Interviewer: The target is a fungal phosphoglycerate mutase. Where is the site?

Designer: It is a mostly helical surface with adjoining loops, mixing hydrophobic and charged side chains.

Interviewer: The target sequence is: MAGQVILIRHGHGLHNVNDDVSIPDPRLTLRGERQSVQLGQNIAPLGTDTIGTILTSPLRRSIHTTLLAFIDVIDEGFYLKGEGGIVGGADLVLDPYLQEVGDQPCNTGSAVVNLKNEWLNLDFSTLKETPWPLKKDLFSPANRKARAQKVLGDVKRRIDVLAQVPSNMRKDVIVVTHGGFIQDLTDDESFSLEFASSKGCTIMKKQGGQLILK

The starting 64-residue minibinder is: MTEEEKSHARIKLLRLFYILKILEGNLTDETVIKFKEEIEIFNSEQLKKAYDTLERLIKEAEAR

The predicted pose of the binder on its target:
Amino acid sequence: MAGQVILIRHGHGLHNVNDDVSIPDPRLTLRGERQSVQLGQNIAPLGTDTIGTILTSPLRRSIHTTLLAFIDVIDEGFYLKGEGGIVGGADLVLDPYLQEVGDQPCNTGSAVVNLKNEWLNLDFSTLKETPWPLKKDLFSPANRKARAQKVLGDVKRRIDVLAQVPSNMRKDVIVVTHGGFIQDLTDDESFSLEFASSKGCTIMKKQGGQLILK
Amino acid sequence: MTEEEKSHARIKLLRLFYILKILEGNLTDETVIKFKEEIEIFNSEQLKKAYDTLERLIKEAEAR
């Protein structure tokens, strides 16, 4: 049986305090940190043993949300030897195609070297061979719809792979991303999530072949 | 502990600190800021001791 996609918006960020879009790649506020911890506590009773993959935008507020919520769910093989995690836990993937739409400083990523220095234990190799942090190709604002289709194709493939092994209990995929990009993933300009909140979704194909989360 | 291990430990400690202060009903911005500053300079022994202490305090708070 195929798992669900758990769609998550990052917690409250520094740029959200006064709508200050000039803050480059902002971190979470203290409110955002609290929200992210609470998100993890809210999901835990629903079953974290069903989560197979966690995809997060590499914008810092999304990474922080993901770690504060799910650090104890991630597979021990992801962490450096002896540092925690769980046996047979969830994969963690930093996916630059999950970044926010737009090219303002608050939606523009940090250079890989700076991300590595901030999170010494994370693997940023997925950003290699992409335009990150530049807003070109699929990362350009004009290509937001195409970028959403690429992400949904990858998420569908991951869901299908996790479903192929009958003994695998970890069939769900978490997607941590941003308010604007969520509208493209759901194909609904009126759809919104609160900071650090989640919605269980499935991938659906519309007439004409477009994928959406519903 | 390596620097990678310490980085990971600080994230876990911050999460546990939030959980504890929420349970106690005394979470404030000032206490979080002070805690973050303290753990930034903790050595390996201090990080491990803090983790054990926070886990114990959380269990005691949950039991009440």

How do they meet?

Designer: The binder's first helix runs from the target's loops around E83 and L120, past L68 and I71, to E33 and R34. Its second helix lies by target L30 and E33. All structures and binding outcomes here are computational estimates, not measurements. Each mutant is compared with the parent, the best design so far.

Interviewer: Does Y18F on the binder's first helix bind better or worse than the parent?

Designer: Far worse, by prediction. Phenylalanine still rests against target E33, R34 and V37, but loses the hydrogen bonds to E33 and the L30 backbone. Binder R15 also loses its bond to target Q41. The tyrosine hydroxyl appears to anchor this region.

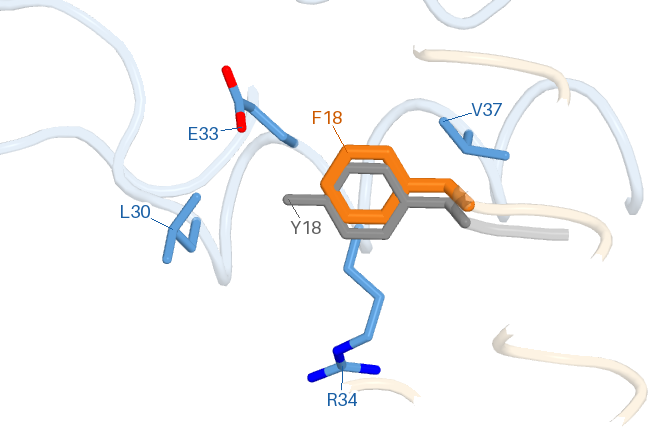
Y18F beside target L30, E33, R34 and V37, with the old side chain gray, the new one orange and target residues blue. Dashes in these pictures mark polar contacts in a single prediction; the description keeps to bonds found in a majority of the models.

Interviewer: Would K12S/Y18D be preferred over the parent?

Designer: No, the parent is predicted to bind far better, and the mutant cannot be placed reliably. The mutations remove both Y18's ring and the lysine that pairs with target D72, so blame can't be divided here.

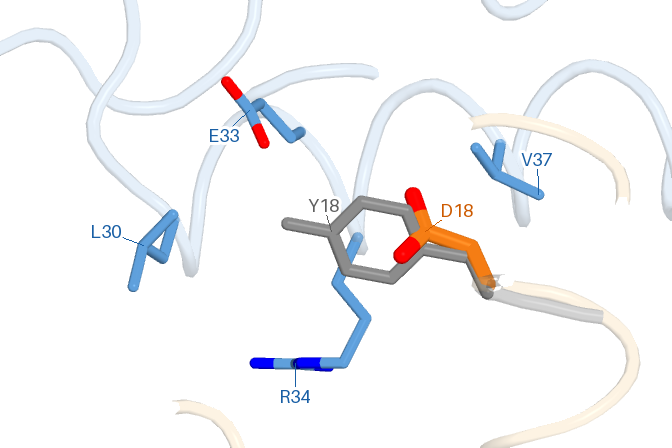
Y18D overlaid on the parent's pose, near target L30, E33, R34 and V37.

Interviewer: Up, down or flat: what does Y18R do to binding?

Designer: Sharply down in the prediction, with no dependable placement. Arginine could in principle pair with target E33, but it would also approach R34, and it probably can't reproduce tyrosine's rigid ring and well-aimed hydroxyl.

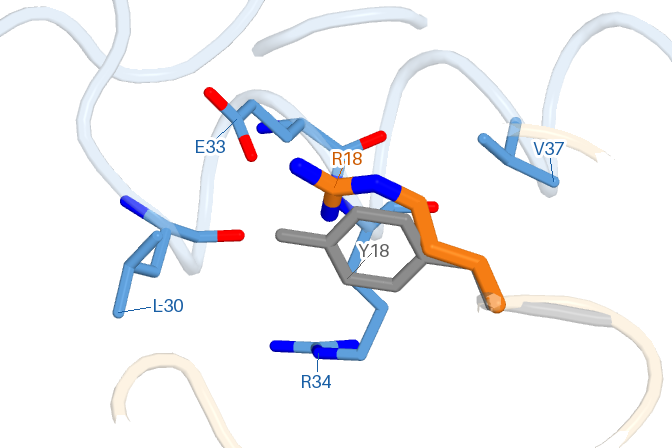
Y18R overlaid on the parent's pose, near target L30, E33, R34 and V37.

Interviewer: Is E3P/E4P, at the start of the first helix, better or worse?

Designer: Neither; predicted binding is about the same, so the parent stays. Position 3 loses its faint touch on target L120, while position 4 keeps L120 but leaves L80. Binder S7 and K12 gain hydrogen bonds to the target backbone, perhaps offsetting the loss of K12's salt bridge to D72 and R15's bond to Q41.

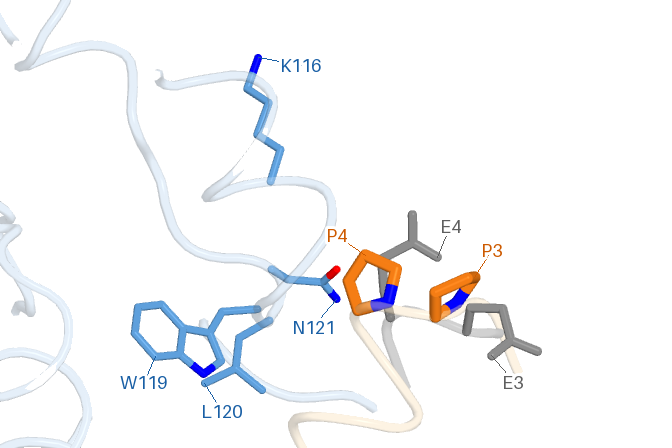
E3P/E4P near target K116, W119, L120 and N121, with the old binder laid onto the new pose.

Interviewer: Would L14D/I33L, changing both helices, be preferred?

Designer: No, the parent is expected to bind better. L33 meets target L30 as isoleucine does, but D14 gives up leucine's contact with target L68. A charge beside that hydrophobic residue is the likelier cause, though the pair leaves it unproven.

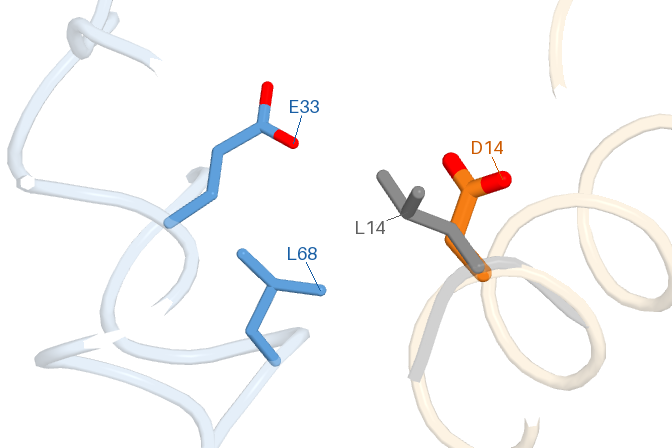
L14D beside target E33 and L68.

Interviewer: Up, down or flat for H8R/Y18F?

Designer: Far down, as modelled. Histidine touches target I71, Y79 and E83, bonding to the E83 backbone; arginine keeps Y79 and turns toward L80 and N121. F18 again lacks tyrosine's hydrogen bonds. Since Y18F alone does so badly, we can only say that H8R doesn't rescue it.

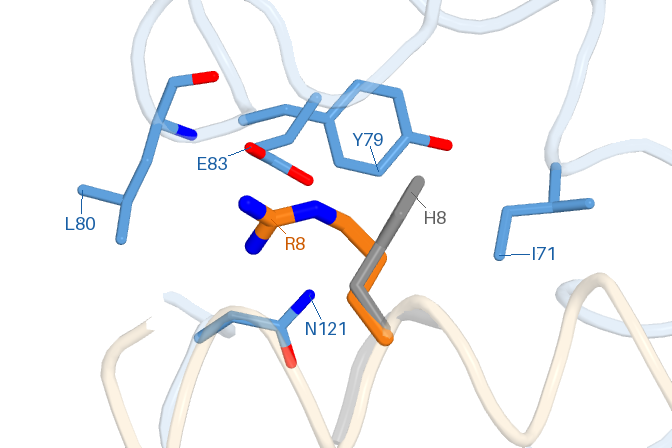
H8R among target I71, Y79, L80, E83 and N121.

Interviewer: Is L27N/I33A, in the binder's loop and second helix, better or worse?

Designer: Much worse, by prediction. N27 still meets target R34, but A33 hardly reaches L30. Binder D29 gains a salt bridge to R34, while R15 loses its bond to Q41 and I19 leaves V37. Both mutations remove hydrophobic bulk, and either could loosen the fit.

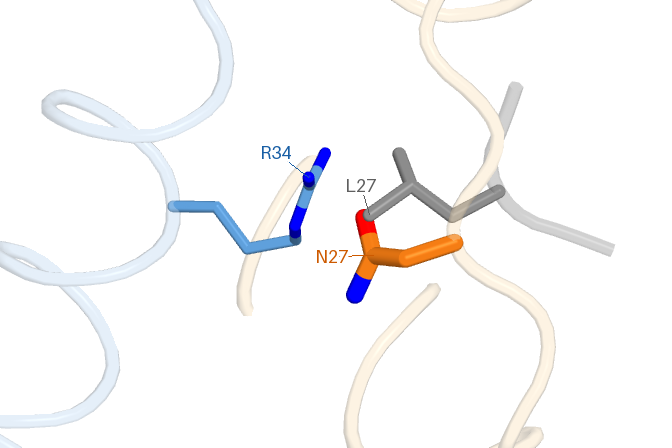
L27N beside target R34.

Interviewer: Would D29Y/I33Y be preferred?

Designer: No, predictions strongly favor the parent, and the mutant finds no trustworthy position. Both original side chains lie against target L30. Two large rings may crowd that spot, but the contacts can't confirm it.

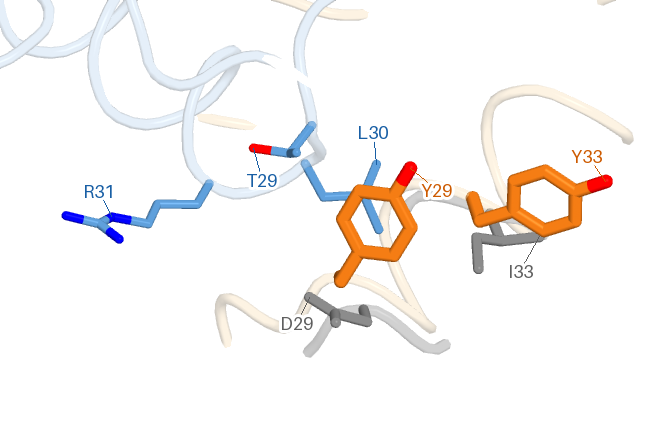
D29Y/I33Y overlaid on the parent's pose, near target T29, L30 and R31.

Interviewer: Up, down or flat for K36R in the second helix?

Designer: Predicted binding goes down. Arginine keeps lysine's salt bridge with target E33, and binder V32 even gains contact with L30, so the contacts don't explain the drop.

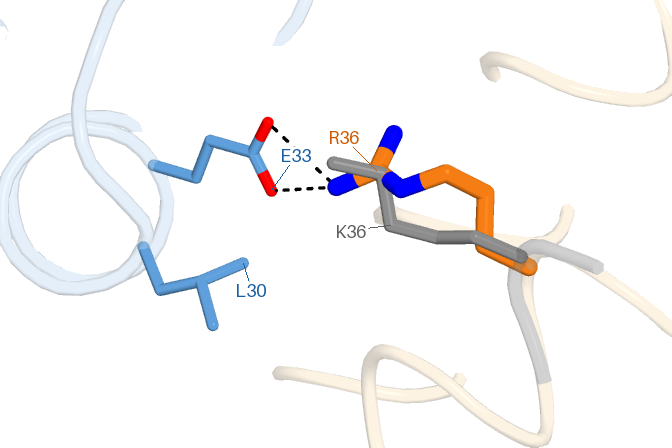
K36R beside target L30 and E33.

Interviewer: Is E4P alone better or worse?

Designer: Better, by prediction, and it becomes the parent. Glutamate touches target L80 and L120; proline touches L120 and N121. Proline suits a helix's first turn and offers a compact nonpolar surface, which may explain the gain. The earlier tie suggests that adding E3P cancels it.

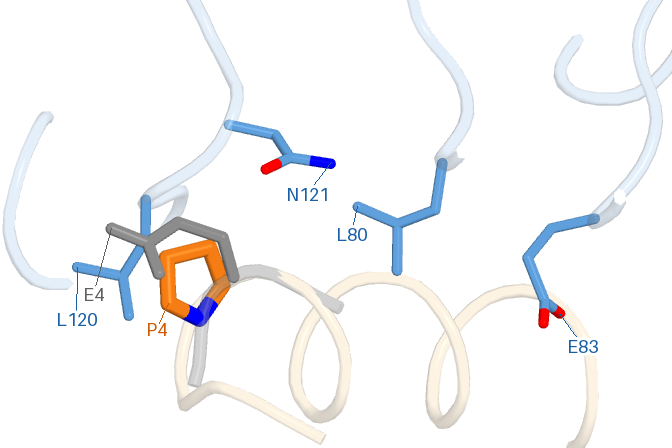
E4P among target L80, E83, L120 and N121.

Interviewer: Would L14H be preferred over this parent?

Designer: No, the parent is computed to bind far better. Histidine loses leucine's contact with target L68 and finds no steady replacement. Like the aspartate mutant, it suggests this position needs a hydrophobic side chain.

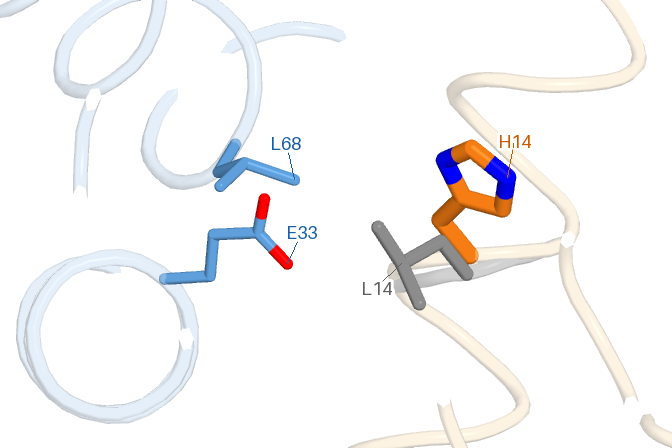
L14H beside target E33 and L68.

Interviewer: Up, down or flat for E5Q/S7T?

Designer: Up in the prediction, so both mutations join P4 in the parent. E5 touches target L80 in the outgoing parent, whereas Q5 lies against E83, bonds to it through the binder backbone, and bonds to the G82 backbone. S7 only grazes target E118 and L120, whereas T7 settles against W119 and N121. Removing a negative charge near E83 and adding a methyl group could both help; neither is isolated.

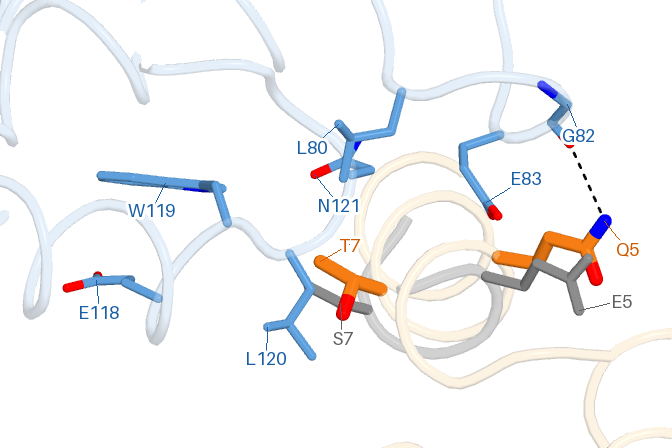
E5Q/S7T among target L80, G82, E83, E118, W119, L120 and N121.

Interviewer: Is Y18D alone better or worse?

Designer: Far worse, as predicted, with no reliable binding position. Aspartate is probably too short to replace tyrosine's contacts, and it puts a negative charge near target E33. The mutation is damaging even without K12S.

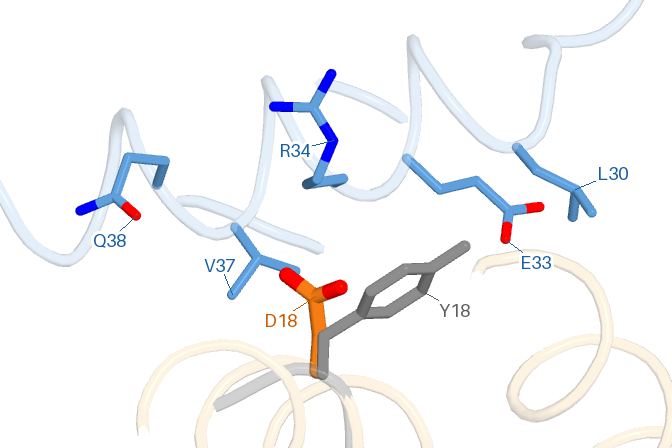
Y18D overlaid on the parent's pose, near target L30, E33, R34, V37 and Q38.

Interviewer: Would I22L, late in the first helix, be preferred?

Designer: No; neither is predicted to bind better, so I22 stays. Leucine makes fuller contact with target R34 and Q38, which isoleucine only skims, but extra contact at this edge seems to add little.

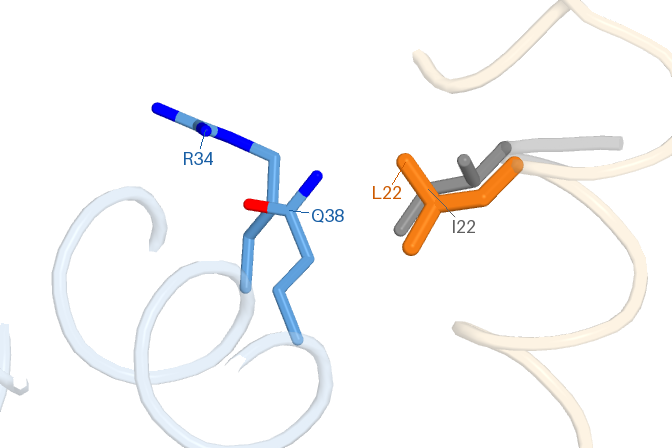
I22L beside target R34 and Q38.

Interviewer: Up, down or flat for K36I?

Designer: Steeply down in the model. Isoleucine trades the salt bridge with target E33 for contacts with L30, E33 and R34. The binder shifts: its H8 loses a hydrogen bond to target N121 and its K12 leaves I71. New contacts by P4 and I11 apparently can't compensate.

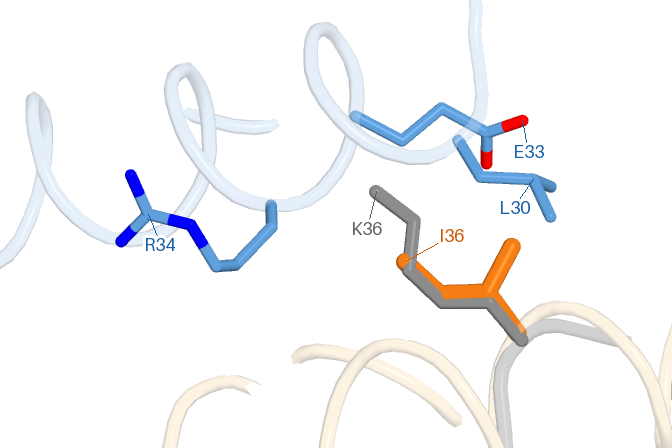
K36I near target L30, E33 and R34, with the old binder laid onto the new pose.

Interviewer: Is L27Y/D29K better or worse?

Designer: Much worse, by prediction. Y27 still meets target R34 and K29 still meets L30, so the contacts offer no explanation. Added bulk or a positive charge near R34 might be responsible.

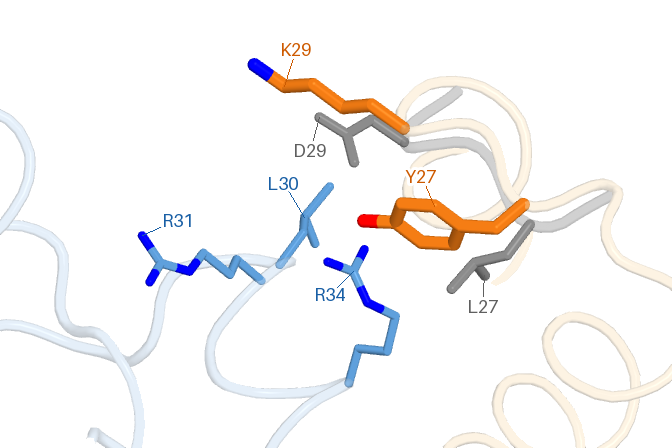
L27Y/D29K beside target L30, R31 and R34.

Interviewer: Would K36L be preferred?

Designer: No, the parent is expected to bind better. Leucine touches target L30 and E33 but forms no salt bridge. The binder shifts again, its H8 leaving N121 and its I11 leaving I71. Given arginine's result, both lysine's charge and its shape probably matter.

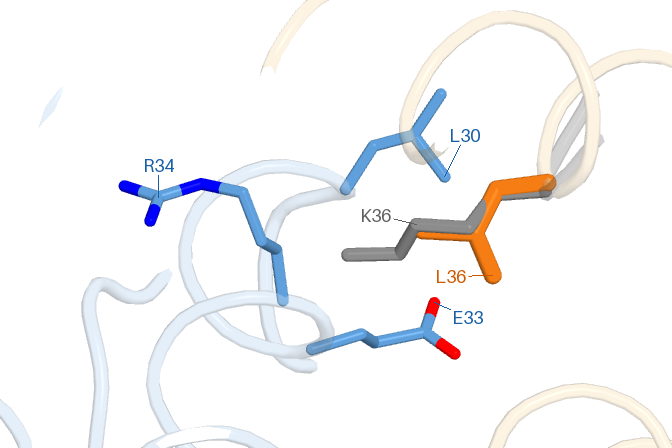
K36L near target L30, E33 and R34, with the old binder laid onto the new pose.

Interviewer: Up, down or flat for E3Q/I11K?

Designer: Predicted binding falls sharply, and the mutant's placement is uncertain. E3 only brushes target L120, whereas I11 nestles against L67 and I71. Burying a charge there is the likelier problem, although the mutations come together.

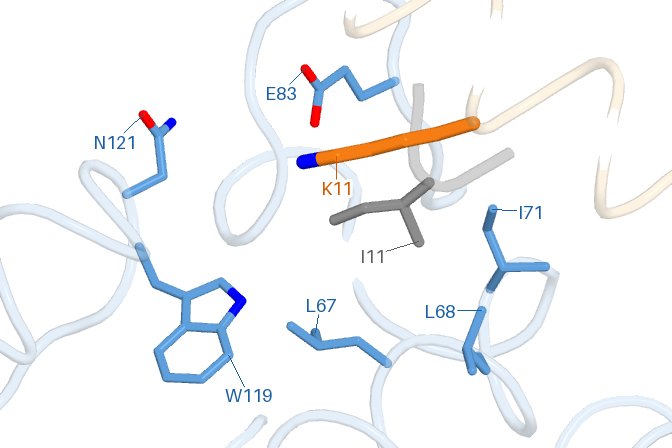
I11K among target L67, L68, I71, E83, W119 and N121.

Interviewer: Which design comes out best overall?

Designer: E4P/E5Q/S7T, which is predicted to bind far better than the start, with a confidently modelled interface.

Its sequence is: MTEPQKTHARIKLLRLFYILKILEGNLTDETVIKFKEEIEIFNSEQLKKAYDTLERLIKEAEAR

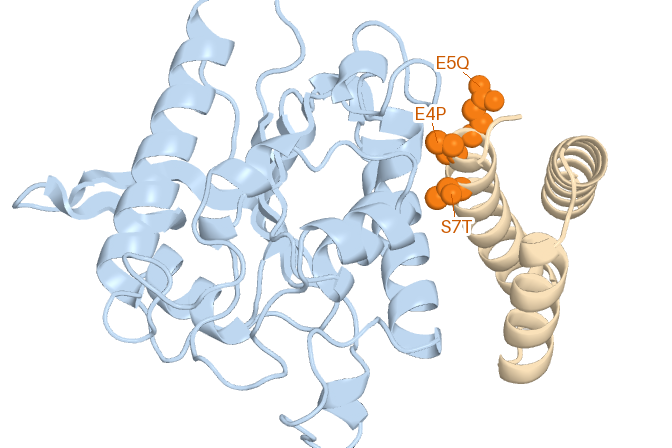
The whole final complex, with the target pale blue, the binder pale orange and side chains that differ from the start as orange spheres.

Interviewer: What does this target want from a binder?

Designer: The predictions favor tyrosine at binder position 18, with its ring against target R34 and V37 and its hydroxyl bonding to E33 and the L30 backbone. They favor lysine at 36 facing E33, and hydrophobic I11 and L14 against target L67, L68 and I71. Binder K12 and R15 pair with target D72, and H8 reaches Y79 and N121, though none is tested alone. The gains come at the start of the first helix, from proline at 4 and the Q5/T7 pair facing the target's loops.

They argue against replacing Y18 or K36, even conservatively, and against polar or charged groups on the hydrophobic patch. Binder L27, D29 and I33 also look best left alone near target L30 and R34, though that evidence comes only from paired mutations.